Nanobody design against the glycine cleavage system H protein

The target was the glycine cleavage system H protein from Gammaproteobacteria: MSNLPPQLRYTESHSWVIFEDDVLLVGITDYAQNALGDIVFVESPEDGMHYQQGQQIGMIESVKTGSDIYAPVTGKVVDVNEALINSPELINEDPYSAWIYKILPASKVEIEQLLTAKDYLNLINKN

The starting nanobody, numbered sequentially along its chain, was: EVQLVESGGGVVQPGGSLRLSCVASRITSSLTIMAWYRQTPGNQRDWLATILLDDFTTYADSVKGRFTVSRDNAKNTVYLQMNSLRPEDTALYYCRDGVRDYWGQGTLVTVSS

All structures and binding effects described here were computed, not measured.

(1) Per the model, changing the binder's threonine 32 to aspartate and arginine 100 to glutamine probably impaired recognition severely. In CDR1, Thr32 had packed against target Ile18 and hydrogen-bonded to target Glu20, while Arg100 in CDR3 formed salt bridges with target Glu20 and Asp21. No reliable complex emerged, plausibly because the binder became more negative beside two carboxylates.

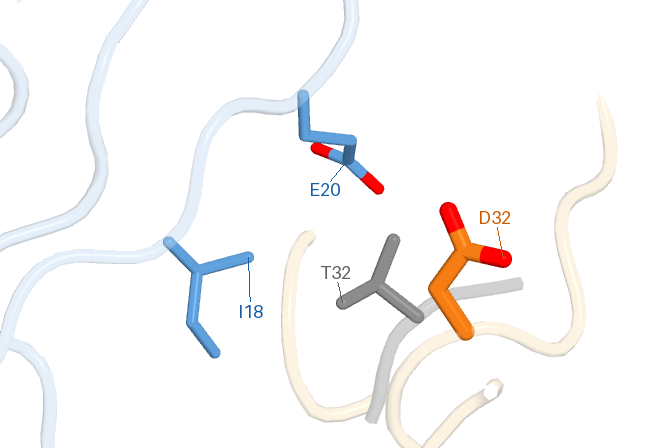
Threonine 32 (gray) to aspartate (orange), overlaid on the earlier pose, with target Ile18 and Glu20 (blue). In every panel, a dashed line is a polar contact in that particular model; only those that persist from model to model count as bonds in the text.

(2) With threonine 32 changed to phenylalanine, and threonine 50 and glycine 98 to lysine, predicted recognition deteriorated sharply. Binder Thr50 (CDR2) had hydrogen-bonded to target Asp94, and Gly98 (CDR3) had made a backbone hydrogen bond with target Trp99. The candidate could not be placed confidently; three larger side chains may have crowded the interface.

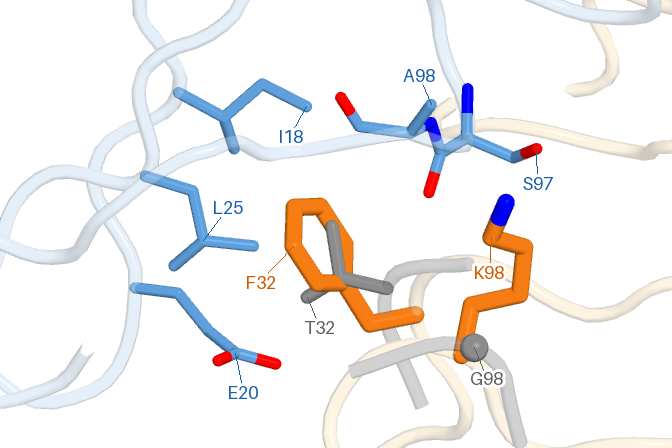
Threonine 32 to phenylalanine and glycine 98 to lysine, overlaid on the earlier pose near target Ile18, Glu20 and Ser97.

(3) The change was threonine 58 to proline, and the modelled hold was far looser. This CDR2 threonine had only grazed target Asn3 and Asp94, so the resulting uncertain pose may have reflected proline distorting the backbone.

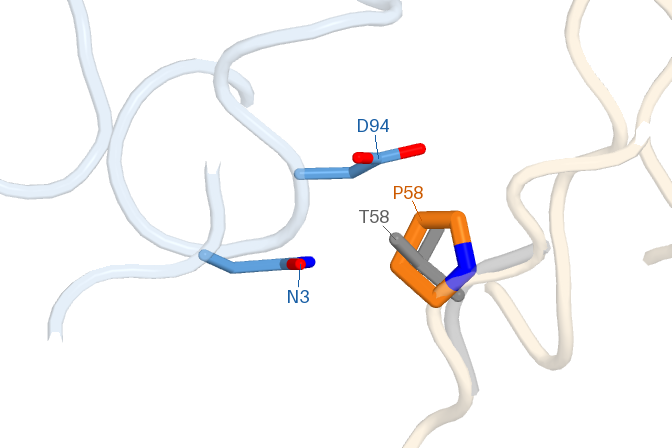
Threonine 58 to proline, superposed on the earlier pose beside target Asn3 and Asp94.

(4) Following changes of leucine 52 to tyrosine and leucine 53 to isoleucine, predicted binding was far worse than the working design's. In CDR2, Leu52 had nestled against target Pro5, Leu8 and Ile18, and Leu53 against target Gln7. No convincing pose remained, perhaps because the new shapes fitted this largely nonpolar patch poorly.

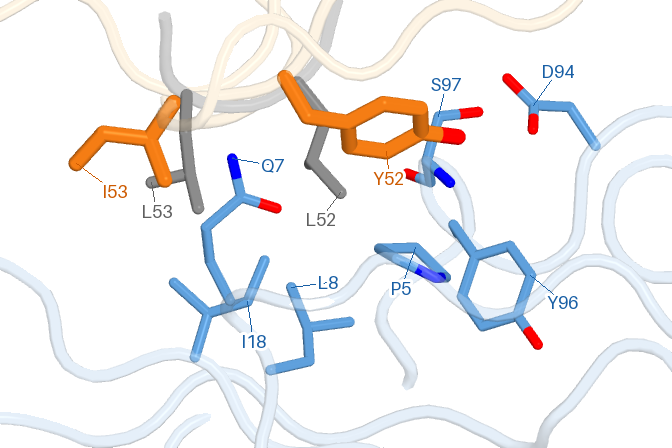
Leucine 52 to tyrosine and leucine 53 to isoleucine, overlaid on the earlier pose near target Pro5, Gln7, Leu8 and Ile18.

(5) For the candidate changing threonine 50 to lysine and leucine 52 to proline, computed binding was much weaker. Lysine might in principle have paired with target Asp94, threonine's old partner, but no dependable complex formed. Its length, or proline's constraint on CDR2, could have been responsible.

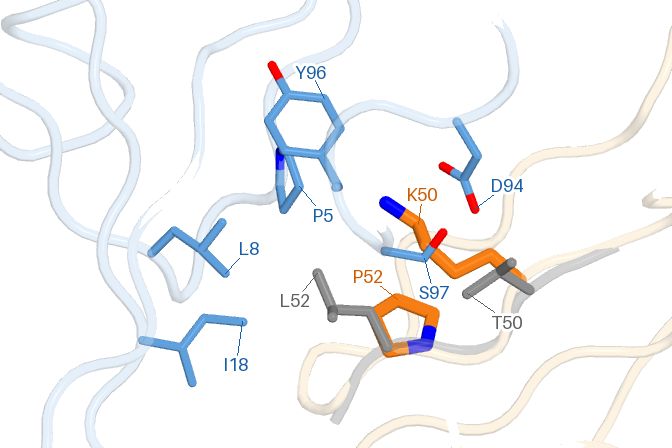
Threonine 50 to lysine and leucine 52 to proline, superposed on the earlier pose near target Pro5 and Asp94.

(6) Changing serine 30 to arginine was expected to improve binding. The CDR1 serine had brushed target Glu20, and arginine only skimmed target Ile18, Phe19 and Glu20, while binder Val99 lost its packing against that glutamate. These contacts did not explain the gain, though positive charge may have suited the acidic neighborhood. This became the working design.

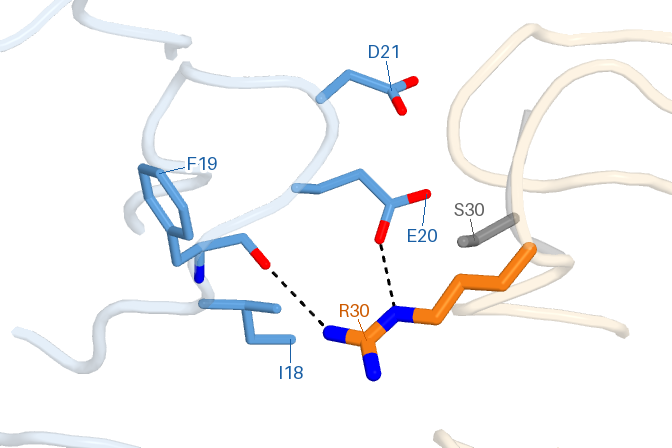
Serine 30 to arginine, with target Ile18, Phe19, Glu20 and Asp21.

(7) Per the model, changing phenylalanine 56 to tryptophan, threonine 58 to serine and valine 99 to serine probably left recognition intact. In CDR2, the larger ring kept target Asn3 and Pro5 but traded Leu4 and Tyr96 for Pro6, and binder Ser58 preserved the working design's hydrogen bond to target Asp94. In CDR3, Ser99 exchanged packing against target Leu25 for a hydrogen bond to Glu20 and a backbone one to Lys102. The trades apparently balanced, and none was adopted.

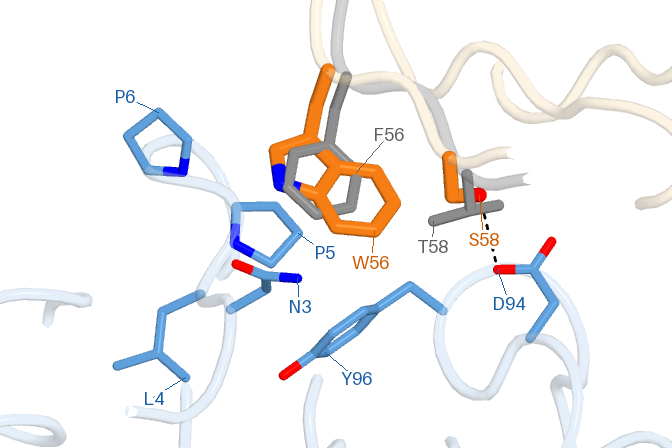
Phenylalanine 56 to tryptophan and threonine 58 to serine, with target Asn3 through Pro6, Asp94 and Tyr96.

(8) With glycine 98 changed to alanine, predicted recognition deteriorated greatly. Glycine had made its backbone hydrogen bond with target Trp99, whereas the alanine candidate had no trustworthy pose. The contacts offered no clear reason.

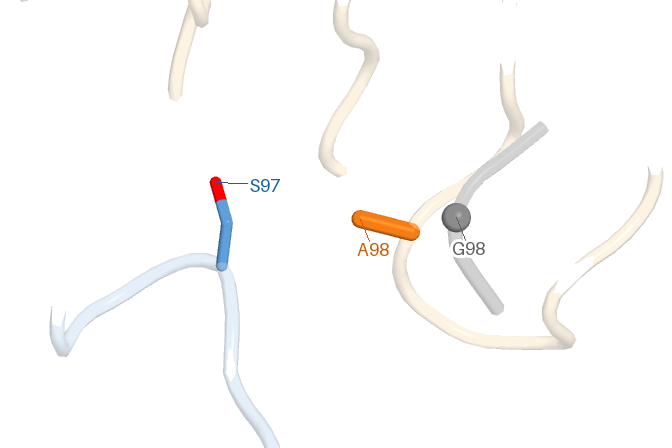
Glycine 98 to alanine, beside target Ser97.

(9) The changes were phenylalanine 56 to tryptophan, glycine 98 to alanine and aspartate 101 to asparagine, and the modelled hold was far tighter. In CDR3, Asp101 had lacked a steady partner, whereas Asn101 hydrogen-bonded to target Asn81. Binder Trp56 lay against target Asn3, Pro5, Pro6 and Tyr96, and binder Ala98 kept the backbone bond to target Trp99, so alanine's effect apparently depended on context. No single change could be credited, and all three entered the working design.

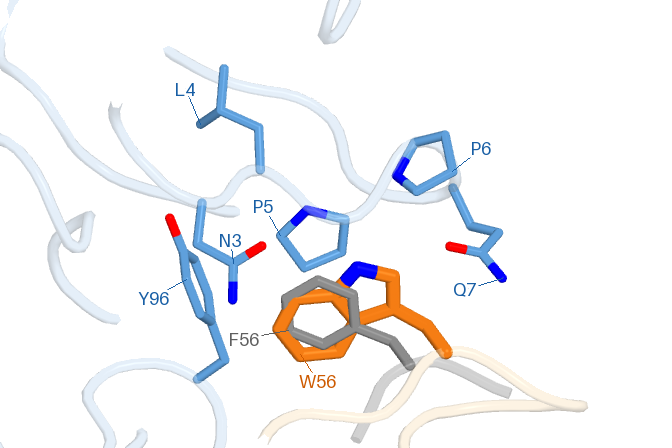
Phenylalanine 56 to tryptophan, with target Asn3 through Gln7 and Tyr96.

(10) Following changes of leucine 53 to isoleucine and asparagine 101 to glutamine, predicted binding fell far below the working design's. Binder Ile53 scarcely reached target Gln7, and binder Leu52 lost contact with target Ile18 and Tyr96. The longer glutamine rested against target Trp99 instead of bonding to Asn81. Either change could have been costly.

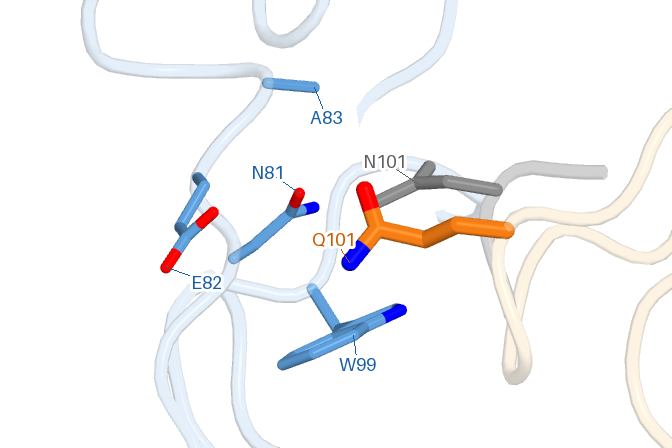
Asparagine 101 to glutamine, with target Asn81 and Trp99.

(11) For the candidate changing threonine 32 to isoleucine and leucine 53 to phenylalanine, computed binding was stronger. Binder Ile32 gave up threonine's hydrogen bond but still packed against target Ile18 and Glu20. The phenylalanine kept target Gln7 and added Leu8 and Ile18, although binder Leu52 lost some packing. Binder Arg30 also gained a salt bridge to target Glu20. Broader nonpolar coverage and that charge pair plausibly helped, and both changes were carried forward.

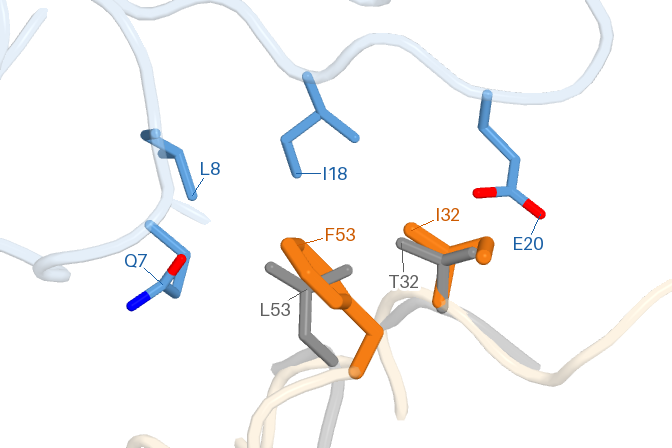
Leucine 53 to phenylalanine and threonine 32 to isoleucine, with target Gln7, Leu8, Ile18 and Glu20.

(12) Changing valine 99 to alanine was expected to leave binding about as it was. Packing against target Leu25 gave way to backbone hydrogen bonds with target Trp99 and Lys102, which may have compensated. The working design kept valine.

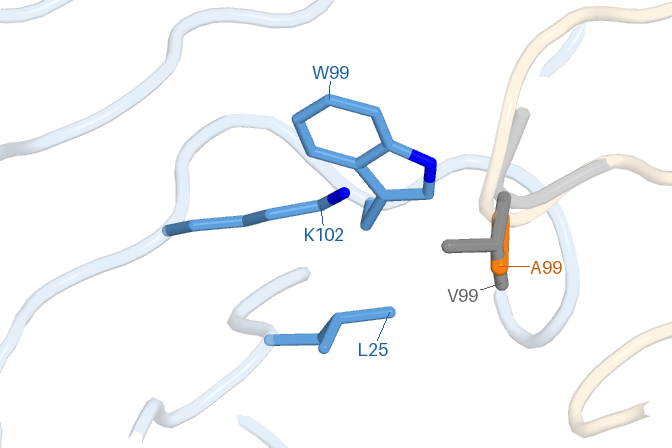
Valine 99 to alanine, with target Leu25, Trp99 and Lys102.

(13) Per the model, changing serine 29 to glutamate probably impaired recognition badly. This CDR1 serine had hydrogen-bonded to target Asp21. A carboxylate there would likely repel the aspartate, consistent with the lack of a settled pose.

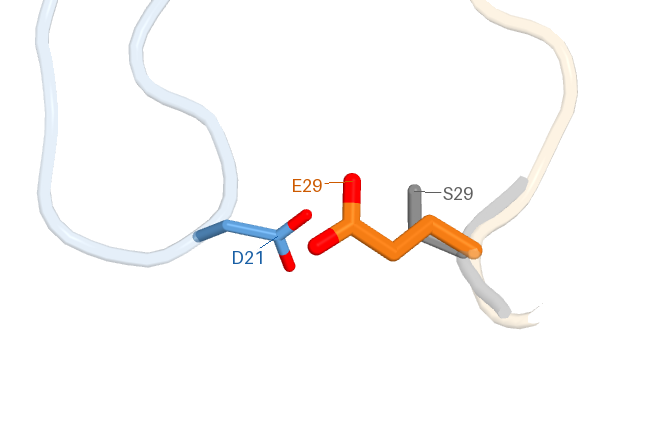
Serine 29 to glutamate, overlaid on the earlier pose beside target Asp21.

(14) With arginine 96 changed to leucine, predicted recognition deteriorated steeply. This CDR3 arginine had only lightly touched target Ala83 and Leu90, too little to explain why the pose became unreliable. It may have supported the loop or complemented the target's negative charge.

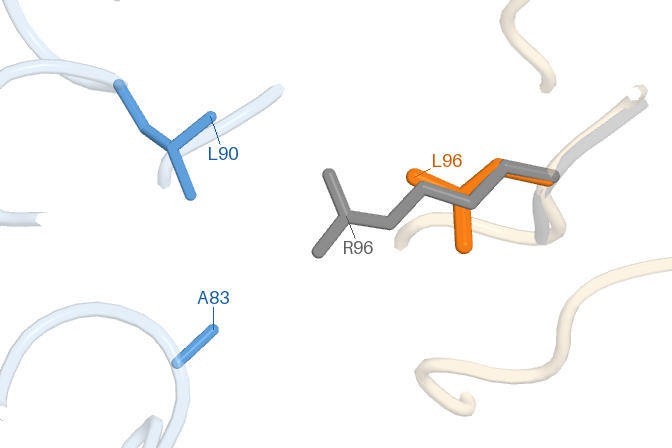
Arginine 96 to leucine, superposed on the earlier pose near target Ala83 and Leu90.

(15) The change was asparagine 101 to isoleucine, and the modelled hold was much looser. Isoleucine packed against target Asn81 and Trp99 but could not replace the amide's hydrogen bond, and binder Trp56 lost contact with target Leu4. Made alone, this change suggested that the polar bond was worth more than packing here.

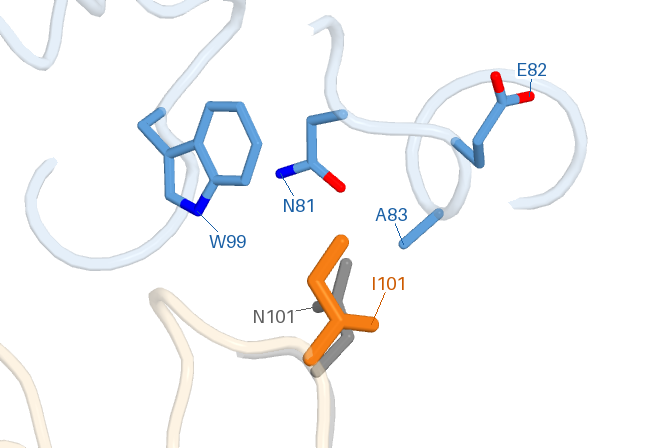
Asparagine 101 to isoleucine, with target Asn81 and Trp99.

(16) Following changes of serine 29 to alanine, arginine 30 to valine and threonine 58 to isoleucine, predicted binding was far poorer. No credible complex was found. The new CDR1 side chains could supply neither the hydrogen bond to target Asp21 nor the salt bridge to Glu20. That was a likely cause, though replacing binder Thr58, which only grazed target Asp94, may have contributed.

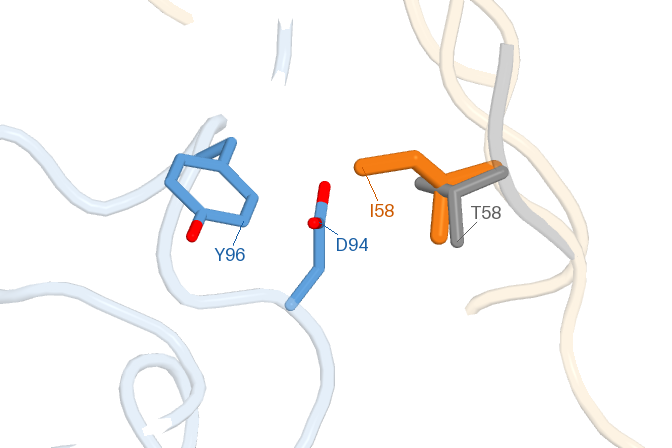
Threonine 58 to isoleucine, overlaid on the earlier pose near target Asp94 and Tyr96.

(17) For the candidate changing leucine 52 to alanine and phenylalanine 53 to tyrosine, computed binding was far weaker. The leucine had covered target Pro5, and the phenylalanine target Gln7, Leu8 and Ile18. The new pose was uncertain; alanine may have left a cavity, or tyrosine's hydroxyl may have met nonpolar surface.

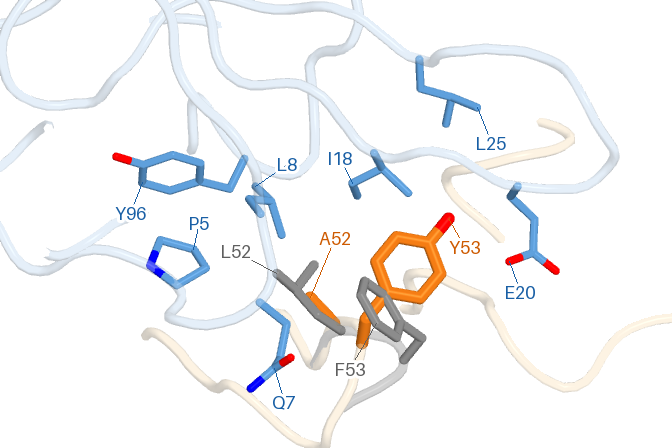
Phenylalanine 53 to tyrosine and leucine 52 to alanine, superposed on the earlier pose near target Pro5, Gln7, Leu8 and Ile18.

The best design was candidate 11, predicted to bind far better than the start: EVQLVESGGGVVQPGGSLRLSCVASRITSRLIIMAWYRQTPGNQRDWLATILFDDWTTYADSVKGRFTVSRDNAKNTVYLQMNSLRPEDTALYYCRDAVRNYWGQGTLVTVSS

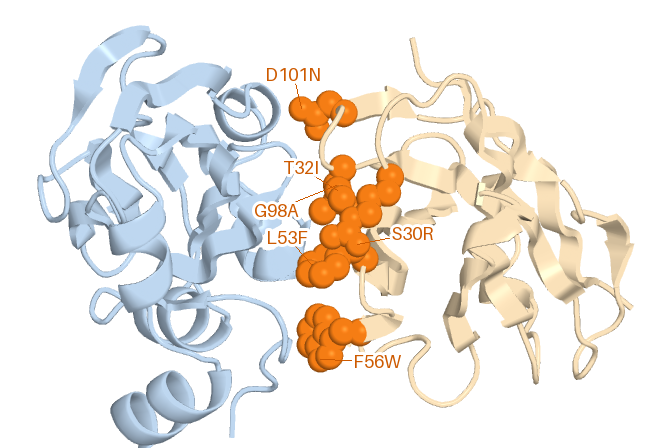
The final complex, with the target pale blue, the binder pale orange and side chains differing from the start as orange spheres.

The predictions favored nonpolar side chains over the target's N-terminal stretch and Ile18: binder Ile32, Leu52, Phe53 and Trp56, although these positions were varied only in combinations. Beside target Glu20 and Asp21, they favored a hydroxyl at binder Ser29 and positive charge at Arg30. Opposite target Asn81 they preferred the short amide of binder Asn101, while binder position 99 accepted valine or alanine. Binder Ile33 and framework Trp47, never varied, supplied further packing, and Thr50 kept its hydrogen bond to target Asp94.

The predictions disfavored candidates that put acids in CDR1, prolines in CDR2 or lysine at binder position 50, as well as those that removed binder Arg96 or Arg100, or replaced its Asn101 with glutamine or isoleucine.